The binder covers a largely hydrophobic patch of DsbD, a protein-disulfide reductase from an uncultured gammaproteobacterium. The patch spans several strands and their flanking helices, with charged residues at its rim.

The target sequence: MLAKAQSNNQVVMLDFYADWCISCKELERFVFSNVTVVSEMKNVIALQADVTANDATDKALMARFNIIGPPGILFFKDGVENRSQRIVGEINAQDFLKHLNNSK

The starting binder, 66 residues long: QYYYKVLLDYVKEKAKGKGIEFDPEELPTKAYRKGNILIREYKKMRVELYVDKNGWIRKIEVIKKN

Predicted complex (target, then binder):
């Protein structure tokens, strides 16, 4: 299905996003579009959960991942979340890159 | 399994919202690509993964089959 050619230790980044979330839009504009970030993310499966509707399905998804709402960026290795890696506030591209490079 | 747990959990929640109890161990009957959309057919649903130019999955749609 998601056929990344890489072996074990696959990292997944889950980004909770909504159109009404100003911090989410700033992350898209200043962090996720940054060319160095894009390059460093090539081996990471990036998955966006759009919870703009904030309906029962969106709420169930947020509850399953133990998040109250956007913005929220979660990191998983082989399906196991590292809770200490969560980004729940604003971050710039440079600090995001440091955060990404420190994740294991 | 061929799917990462996070992705399958997301698909499971989307399917539940459509009234479908999805077994994460179920294999798709058909898997193919249509442009920027990765499609997985299952017995009761189709899953569409919308992928941007950087390979990021920006949207997941679950479509109930008749």
């Amino acid at each position: 299905m998601l056929a990344k050619a890489q072996s074990n230790n696959q990292v997944v980044m889950l980004d909770f996003y909504a159109d009404w979330c100003i911090s989410c839009k700033e992350l898209e504009r200043f962090v996720f579009s940054n060319v160095t970030v894009v390059s460093e993310m090539k081996n990471v499966i990036a998955l966006q959960a759009d919870v703009t509707a904030n309906d029962a399905t969106d709420k169930a998804l947020m509850a399953r991942f133990n998040i109250i709402g956007p913005p929220g960026i979660l990191f998983f290795k082989d399906g196991v979340e590292n809770r200490s890696q969560r980004i729940v506030g604003e971050i710039n591209a440079q600090d995001f890159l440091k955060h990404l490079n420190n994740s294991k | 399994q061929y799917y990462y747990k996070v992705l399958l959990d997301y698909v499971k929640e989307k399917a539940k919202g459509k009234g479908i109890e999805f077994d994460p161990e179920e294999l798709p009957t058909k898997a193919y690509r249509k442009g920027n959309i990765l499609i997985r057919e299952y017995k009761k649903m189709r899953v569409e993964l919308y992928v941007d130019k950087n390979g990021w999955i920006r949207k997941i749609e679950v479509i109930k089959k008749n």

The binder lays its first helix across the patch and pairs its fourth strand with a target strand. All structures and outcomes here are computed, not measured, and changes in binding express how a model rates each predicted interface. Mutations are always in the binder, and each design is made from the current lead and compared with it.

What happens on changing tyrosine 10 to isoleucine? This helix residue lies against the target's Leu47, Ala49 and Leu61 and hydrogen-bonds to its Gln48 backbone. The design is expected to be a stronger binder and becomes the current lead. The pose shifts, and Ile10 meets the target's Leu14, Leu61 and Phe65, while the binder's Val6 takes over contact with Leu47 from Leu7 and Ile60. A compact, nonpolar side chain probably fits this hydrophobic cluster well enough to outweigh the lost hydrogen bond.

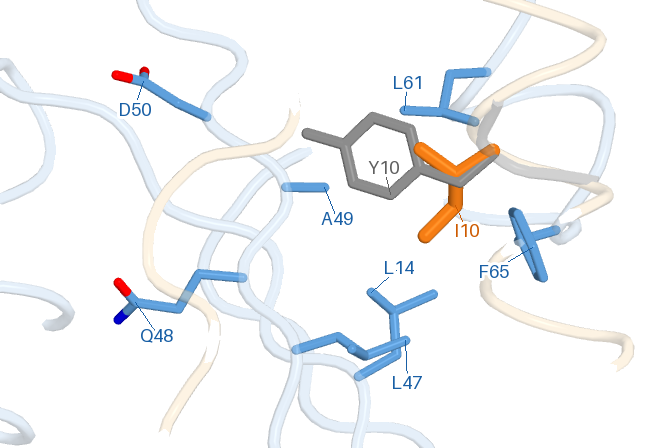
Tyrosine 10 (gray) to isoleucine (orange), with target residues in blue, including Leu14, Leu47, Leu61 and Phe65. Each close-up shows one of several predicted models, with close polar atoms joined by dashes; the description keeps to bonds found in a majority of the models.

What about glutamate 25 to glutamine, tryptophan 56 to serine and isoleucine 60 to serine? Loop residue Glu25 has no steady contact. On the fourth strand, Trp56 rests on the target's Met13, Phe32, Met41 and Ala46, and Ile60 grazes its Gln48. A far weaker binder is expected, and the model cannot place it reliably. Losing the broad tryptophan ring is a plausible cause, though three things change at once.

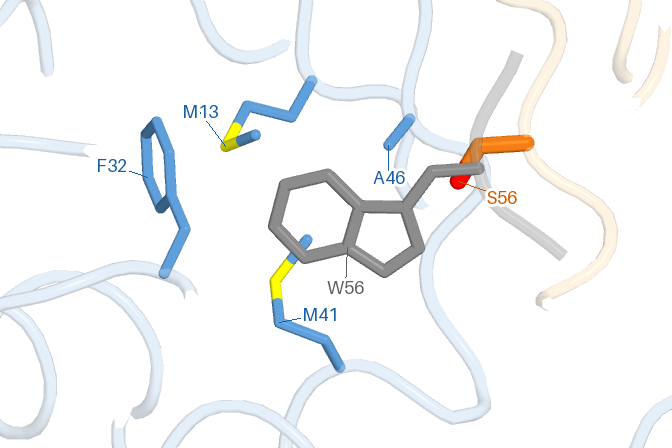
Tryptophan 56 to serine, near the target's Met13, Phe32, Met41 and Ala46.

How do lysine 5 to asparagine, isoleucine 57 to aspartate and arginine 58 to lysine fare? Helix residue Lys5 touches the target's Gly79. Ile57 pairs its backbone with the target's Ala46 and Gln48 and covers Leu47, while Arg58 forms a salt bridge with target Glu28. This is expected to be a much weaker binder, with no dependable pose. Aspartate is a poor strand former and may put a charge against Leu47.

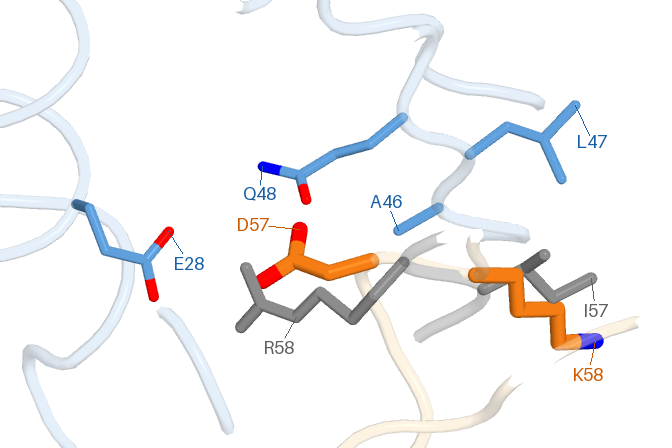
Isoleucine 57 to aspartate and arginine 58 to lysine, overlaid on the earlier pose by the target's Glu28 and Leu47.

What follows from valine 6 to leucine, lysine 14 to arginine and arginine 58 to tyrosine? In the helix, Val6 nestles among the target's Val12, Leu47, Phe65 and Phe76, and Lys14 brushes its Thr57. Arg58 pairs with target Glu28. Predicted binding falls sharply, and the placement is uncertain. Leucine may crowd the pocket, and tyrosine cannot form the salt bridge.

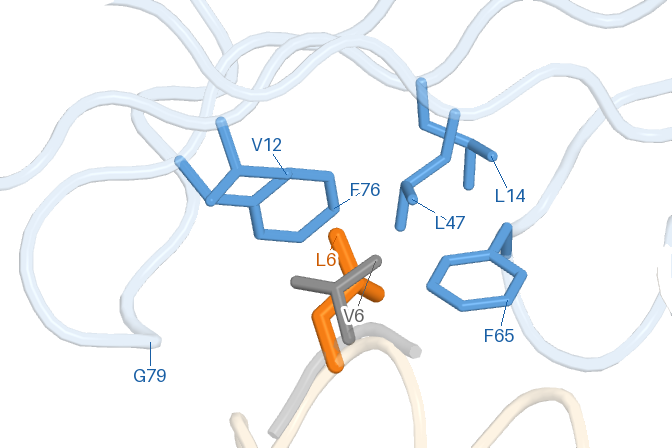
Valine 6 to leucine, among the target's Val12, Leu47, Phe65 and Phe76.

Suppose the helix takes tyrosine 4 to tryptophan, aspartate 9 to glutamate and isoleucine 10 back to tyrosine? Tyr4 now has no steady partner, Asp9 pairs with the target's Arg64, and Ile10 sits in the Leu14 cluster. The model expects a far weaker binder. Trp4 finds no lasting contact and Glu9 keeps the salt bridge, but Tyr10 returns to the target's Leu47, Ala49 and Leu61. Giving up Leu14 and Phe65 likely contributes.

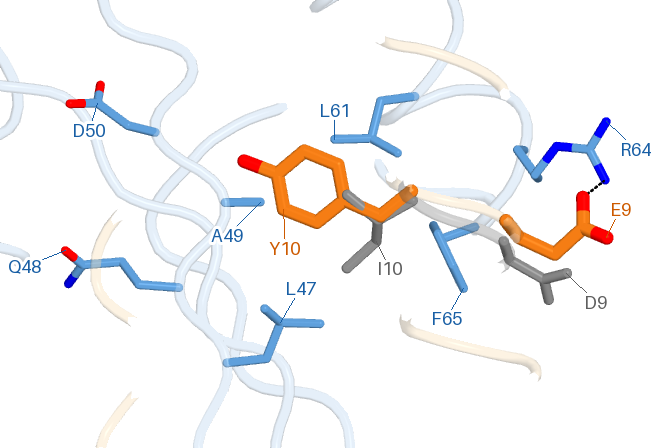
Isoleucine 10 to tyrosine and aspartate 9 to glutamate, near the target's Leu47, Leu61 and Arg64.

And isoleucine 10 to phenylalanine, with glutamate 25 to methionine and arginine 58 to tyrosine? Ile10 touches the target's Leu14, Leu61 and Phe65, Glu25 is free, and Arg58 reaches target Glu28. The design is expected to bind much more weakly, and no trustworthy pose emerges. The ring's bulk, the missing charge pair or both could be responsible.

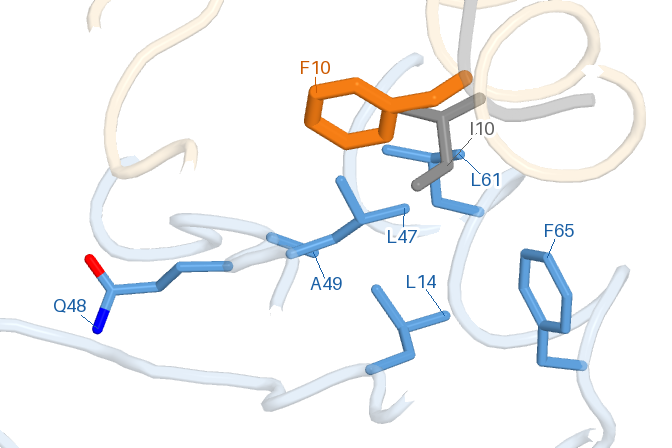
Isoleucine 10 to phenylalanine, near the target's Leu14, Leu61 and Phe65.

What of isoleucine 10 to valine, glutamate 25 to arginine and arginine 58 to alanine? The same cluster contact, free loop position and salt bridge are involved. A considerably weaker binder is predicted. Val10 reaches the target's Leu61 and Phe65 but not Leu14, Arg25 stays free, and Ala58 only skims target Gln48. The bridge to Glu28 disappears, as does the one between the binder's Glu13 and the target's Arg64, so the cost may be spread over several sites.

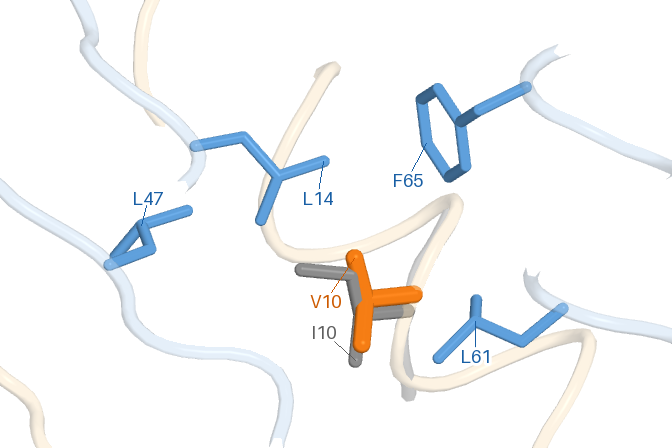
Isoleucine 10 to valine, beside the target's Leu14, Leu61 and Phe65.

Where do tyrosine 2 to serine, glutamate 21 to isoleucine and arginine 58 to lysine lead? Neither Tyr2, at the helix tip, nor loop residue Glu21 has a steady contact, while Arg58 pairs with the target's Glu28. Expected binding is about the same, and the current lead stays. Ser2 touches the target's Asp78, Ile21 remains free, and Lys58 keeps the Glu28 bridge and meets Gln48, although the binder's Glu13 loses its bridge. Either positive side chain seems workable at 58.

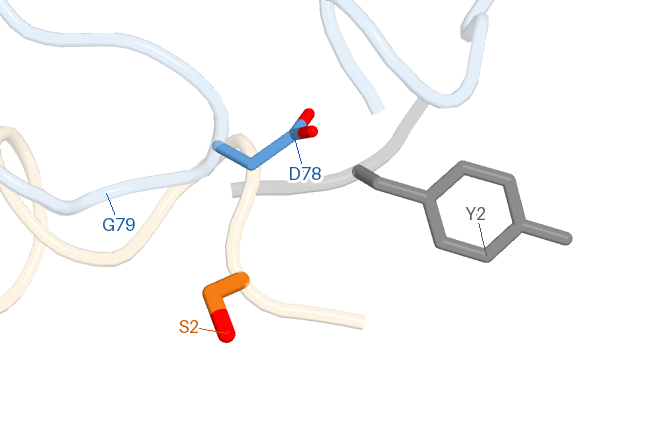
Tyrosine 2 to serine, with the old binder overlaid on the new pose near the target's Asp78 and Gly79.

What does leucine 7 to phenylalanine do alone? This helix residue only grazes the target's Leu47. The design is expected to be a weaker binder. Phe7 makes glancing contact with the target's Leu2 and Leu47, and although the binder's Tyr4 and Asp9 gain contacts, Ile10 loses target Leu14. The ring may nudge the helix out of its seat.

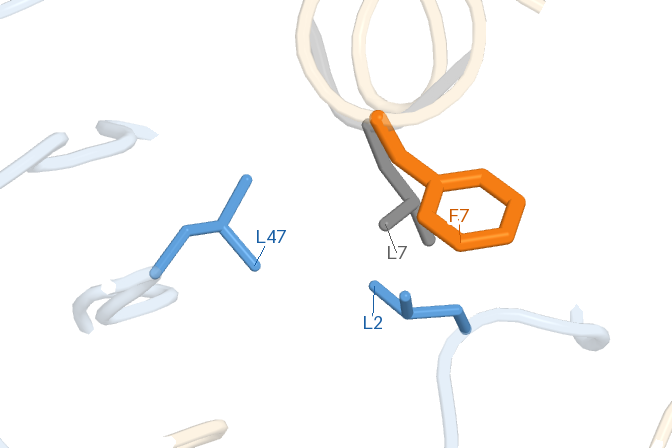
Leucine 7 to phenylalanine, near the target's Leu2 and Leu47.

How about lysine 5 to arginine, glutamate 13 to lysine and asparagine 54 to aspartate? Lys5 touches the target's Gly79, helix residue Glu13 lies on its Leu61 and pairs with Arg64, and loop residue Asn54 meets its Val38. The prediction is a far weaker binder with no settled position. Reversing the charge that faces Arg64 probably turns attraction into repulsion, though the other mutations may contribute.

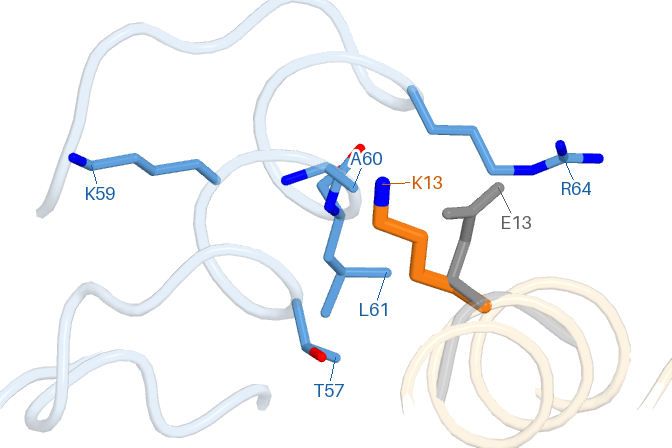
Glutamate 13 to lysine, overlaid on the earlier pose by the target's Leu61 and Arg64.

What comes of tyrosine 2 to serine, aspartate 9 to glutamate and leucine 27 to proline? Of these, only Asp9 has a steady partner, the target's Arg64. The design is expected to bind about as well as the current lead, which is kept. Ser2 hydrogen-bonds to the target's Asp78, Glu9 preserves the salt bridge, and Pro27 stays free in its loop. Position 9 appears to accept either acid.

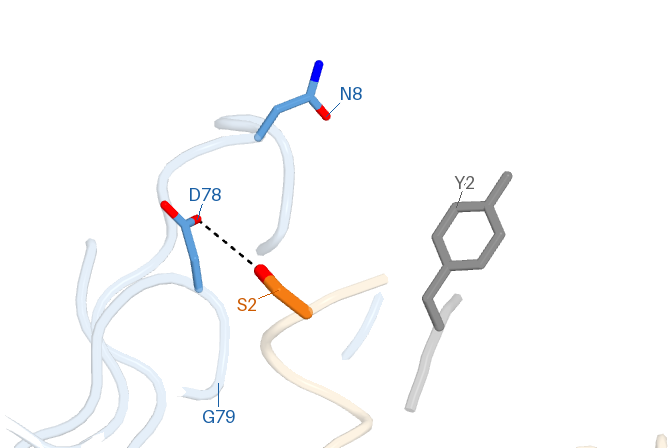
Tyrosine 2 to serine, with the old binder overlaid on the new pose near the target's Asn8 and Asp78.

What if the mutations are tyrosine 2 to tryptophan, isoleucine 10 to phenylalanine and arginine 58 to asparagine? Tyr2 is unengaged, Ile10 occupies the target's Leu14 cluster, and Arg58 pairs with target Glu28. Predicted binding drops steeply, and the pose is unreliable. Once again a ring at 10 arrives with a neutral residue at 58, so their effects cannot be separated.

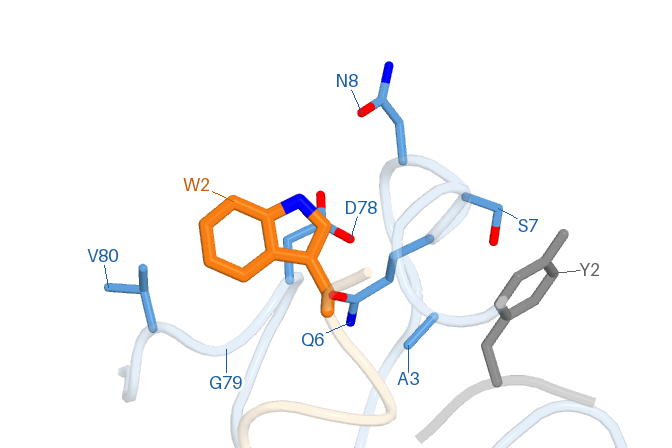
Tyrosine 2 to tryptophan, overlaid on the earlier pose near the target's Gln6, Asn8 and Asp78.

How does the binder take leucine 7 to threonine, glutamate 13 to aspartate and arginine 58 to tyrosine? Leu7 skims the target's Leu47, while Glu13 and Arg58 pair with its Arg64 and Glu28. It is expected to be much weaker, with no convincing placement. The shorter acid may fall short of Arg64, while tyrosine removes a charge and threonine adds polarity beside Leu47.

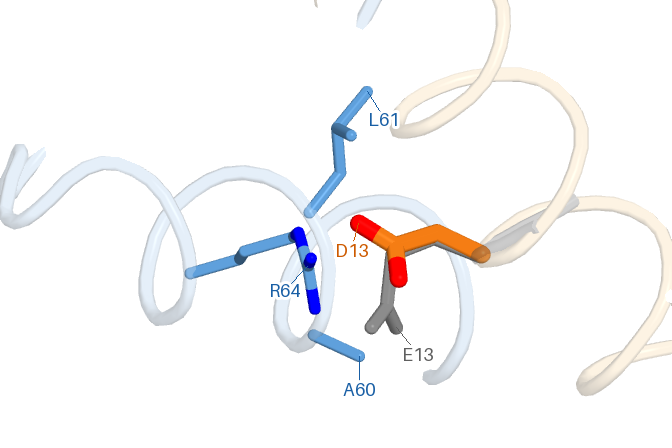
Glutamate 13 to aspartate, overlaid on the earlier pose by the target's Ala60, Leu61 and Arg64.

What is the effect of lysine 5 to leucine? The lysine rests against the target's Gly79 loop. A weaker binder is expected. Leu5 scarcely reaches Gly79, and the binder's Glu13 loses its bridge to target Arg64. This rim position may suit a long, flexible side chain, though the contacts do not explain the more distant loss.

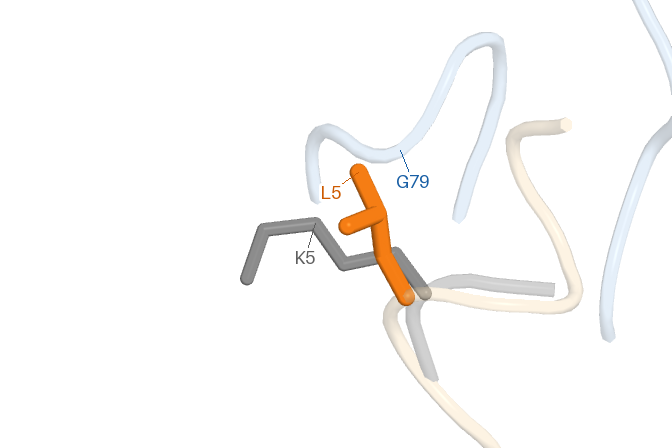
Lysine 5 to leucine, beside the target's Gly79.

And valine 6 to threonine? Val6 is enclosed by the target's Val12, Leu47, Phe65 and Phe76. The design is expected to be a far weaker binder. Thr6 touches the same residues, so the contacts alone give no explanation. Threonine has nearly valine's shape but swaps a methyl for a hydroxyl, which is probably costly to bury among nonpolar side chains.

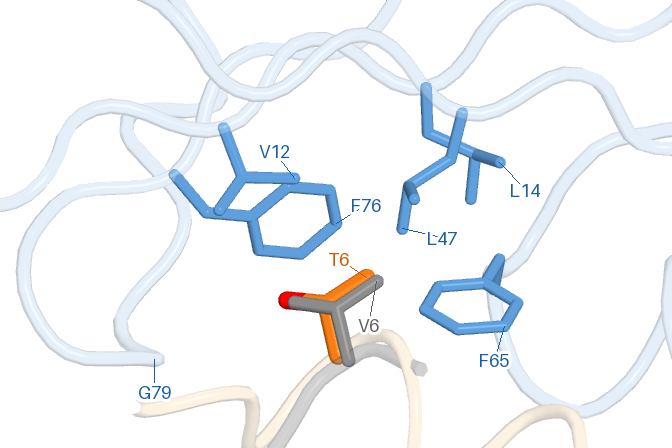
Valine 6 to threonine, among the target's Val12, Leu47, Phe65 and Phe76.

What happens with isoleucine 10 to proline, asparagine 54 to leucine and isoleucine 57 to valine? These residues touch the target's Leu14 cluster, Val38 and the Leu47 strand, respectively. Much weaker binding is predicted, without a clear pose. Proline may disrupt the helix, which leaves the other two mutations hard to judge.

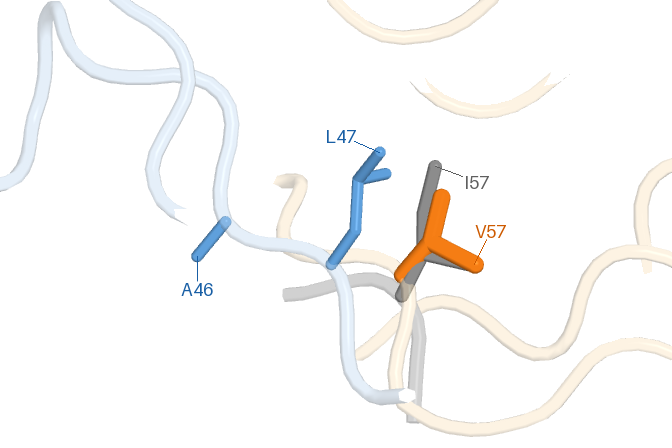
Isoleucine 57 to valine, overlaid on the earlier pose by the target's Ala46 and Leu47.

What about leucine 7 to aspartate? Leu7 has only its light contact with the target's Leu47. The model expects a far weaker binder and cannot position it with confidence. Even a marginal position can matter: aspartate likely brings charge too near the hydrophobic patch, and it also favors helices less than leucine does.

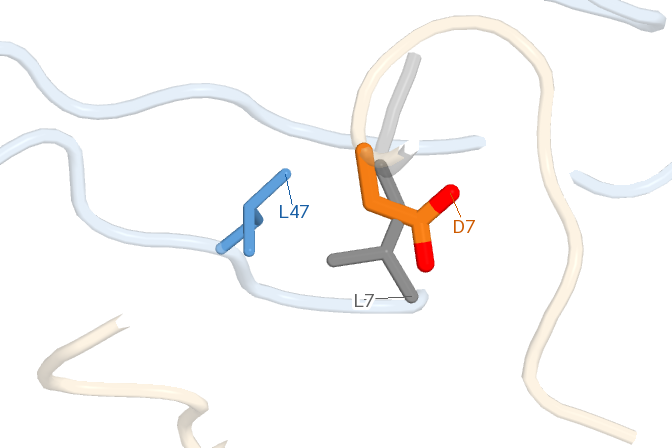
Leucine 7 to aspartate, near the target's Leu47.

How do tyrosine 2 to asparagine, tyrosine 3 to alanine and tyrosine 4 to leucine turn out? None of these rings at the helix tip holds a steady contact. The design is expected to be a stronger binder and becomes the current lead. The pose shifts: Ala3 meets the target's Ala5 and Gln10, Leu4 also touches that alanine, Asn2 brushes its Asp78 and Gly79, and Leu7 settles onto target Leu47. Smaller side chains may let the helix sit closer, though no single mutation can take the credit.

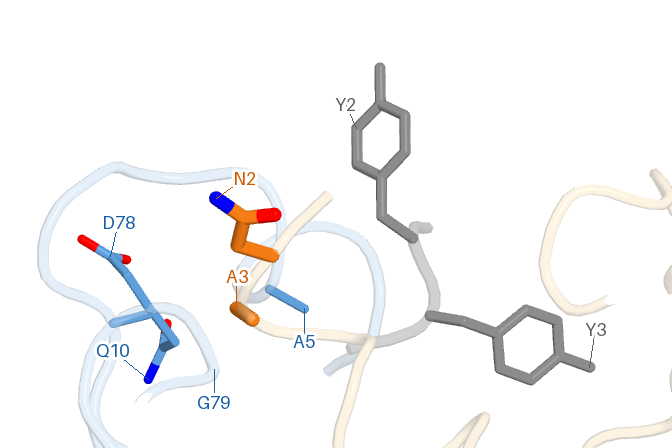
Tyrosine 3 to alanine and tyrosine 2 to asparagine, with the old binder overlaid on the new pose near the target's Ala5, Gln10, Asp78 and Gly79.

What does tryptophan 56 to glutamate do? Trp56 spreads over the target's Met13, Phe32, Met41 and Ala46. The result is expected to be a far weaker binder, with no reliable pose. Made alone, this mutation supports the idea that the site wants a large nonpolar group, which neither glutamate nor serine supplies.

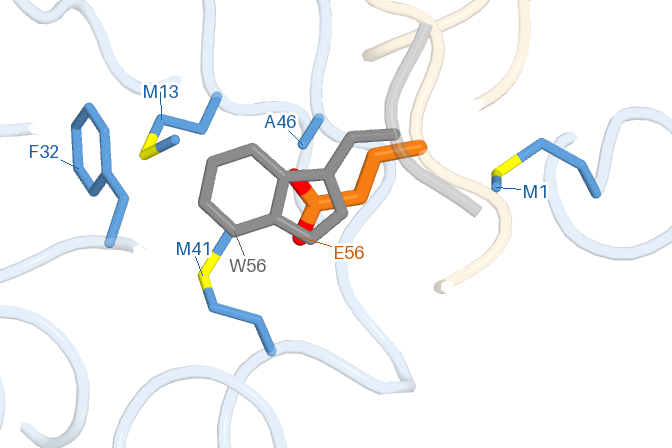
Tryptophan 56 to glutamate, overlaid on the earlier pose by the target's Met13, Phe32, Met41 and Ala46.

The best design overall carries Asn2, Ala3, Leu4 and Ile10. It has a confidently modelled interface and is expected to be a far stronger binder than the starting design.

Its sequence: QNALKVLLDIVKEKAKGKGIEFDPEELPTKAYRKGNILIREYKKMRVELYVDKNGWIRKIEVIKKN

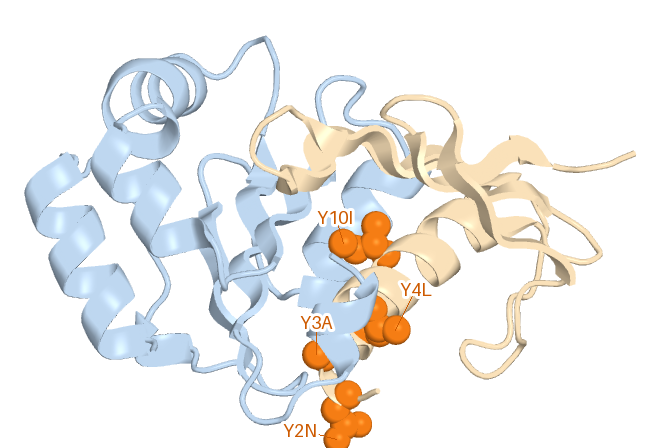
The final complex, with the target pale blue, the binder pale orange and the side chains that differ from the start as orange spheres.

Against this target, the predictions favor compact, nonpolar side chains along the binder's helix: valine at 6 in the target's Val12, Leu47, Phe65 and Phe76 pocket, leucine at 7 beside Leu47, and isoleucine at 10 against Leu14, Leu61 and Phe65. On the binder's strand, they favor tryptophan at 56 over the target's Met13, Phe32 and Met41, with Ile57 pairing along the target's backbone.

At the rim, the favored designs keep acids at binder positions 9 and 13 facing the target's Arg64, and arginine or lysine at 58 facing its Glu28, though those positions were only changed alongside others. They also keep lysine at 5 and use smaller residues at the helix tip. The predictions argue against polar or charged groups at 6, 7 and 56, aromatic rings at 7 and 10, and giving up the complementary charges around the hydrophobic center.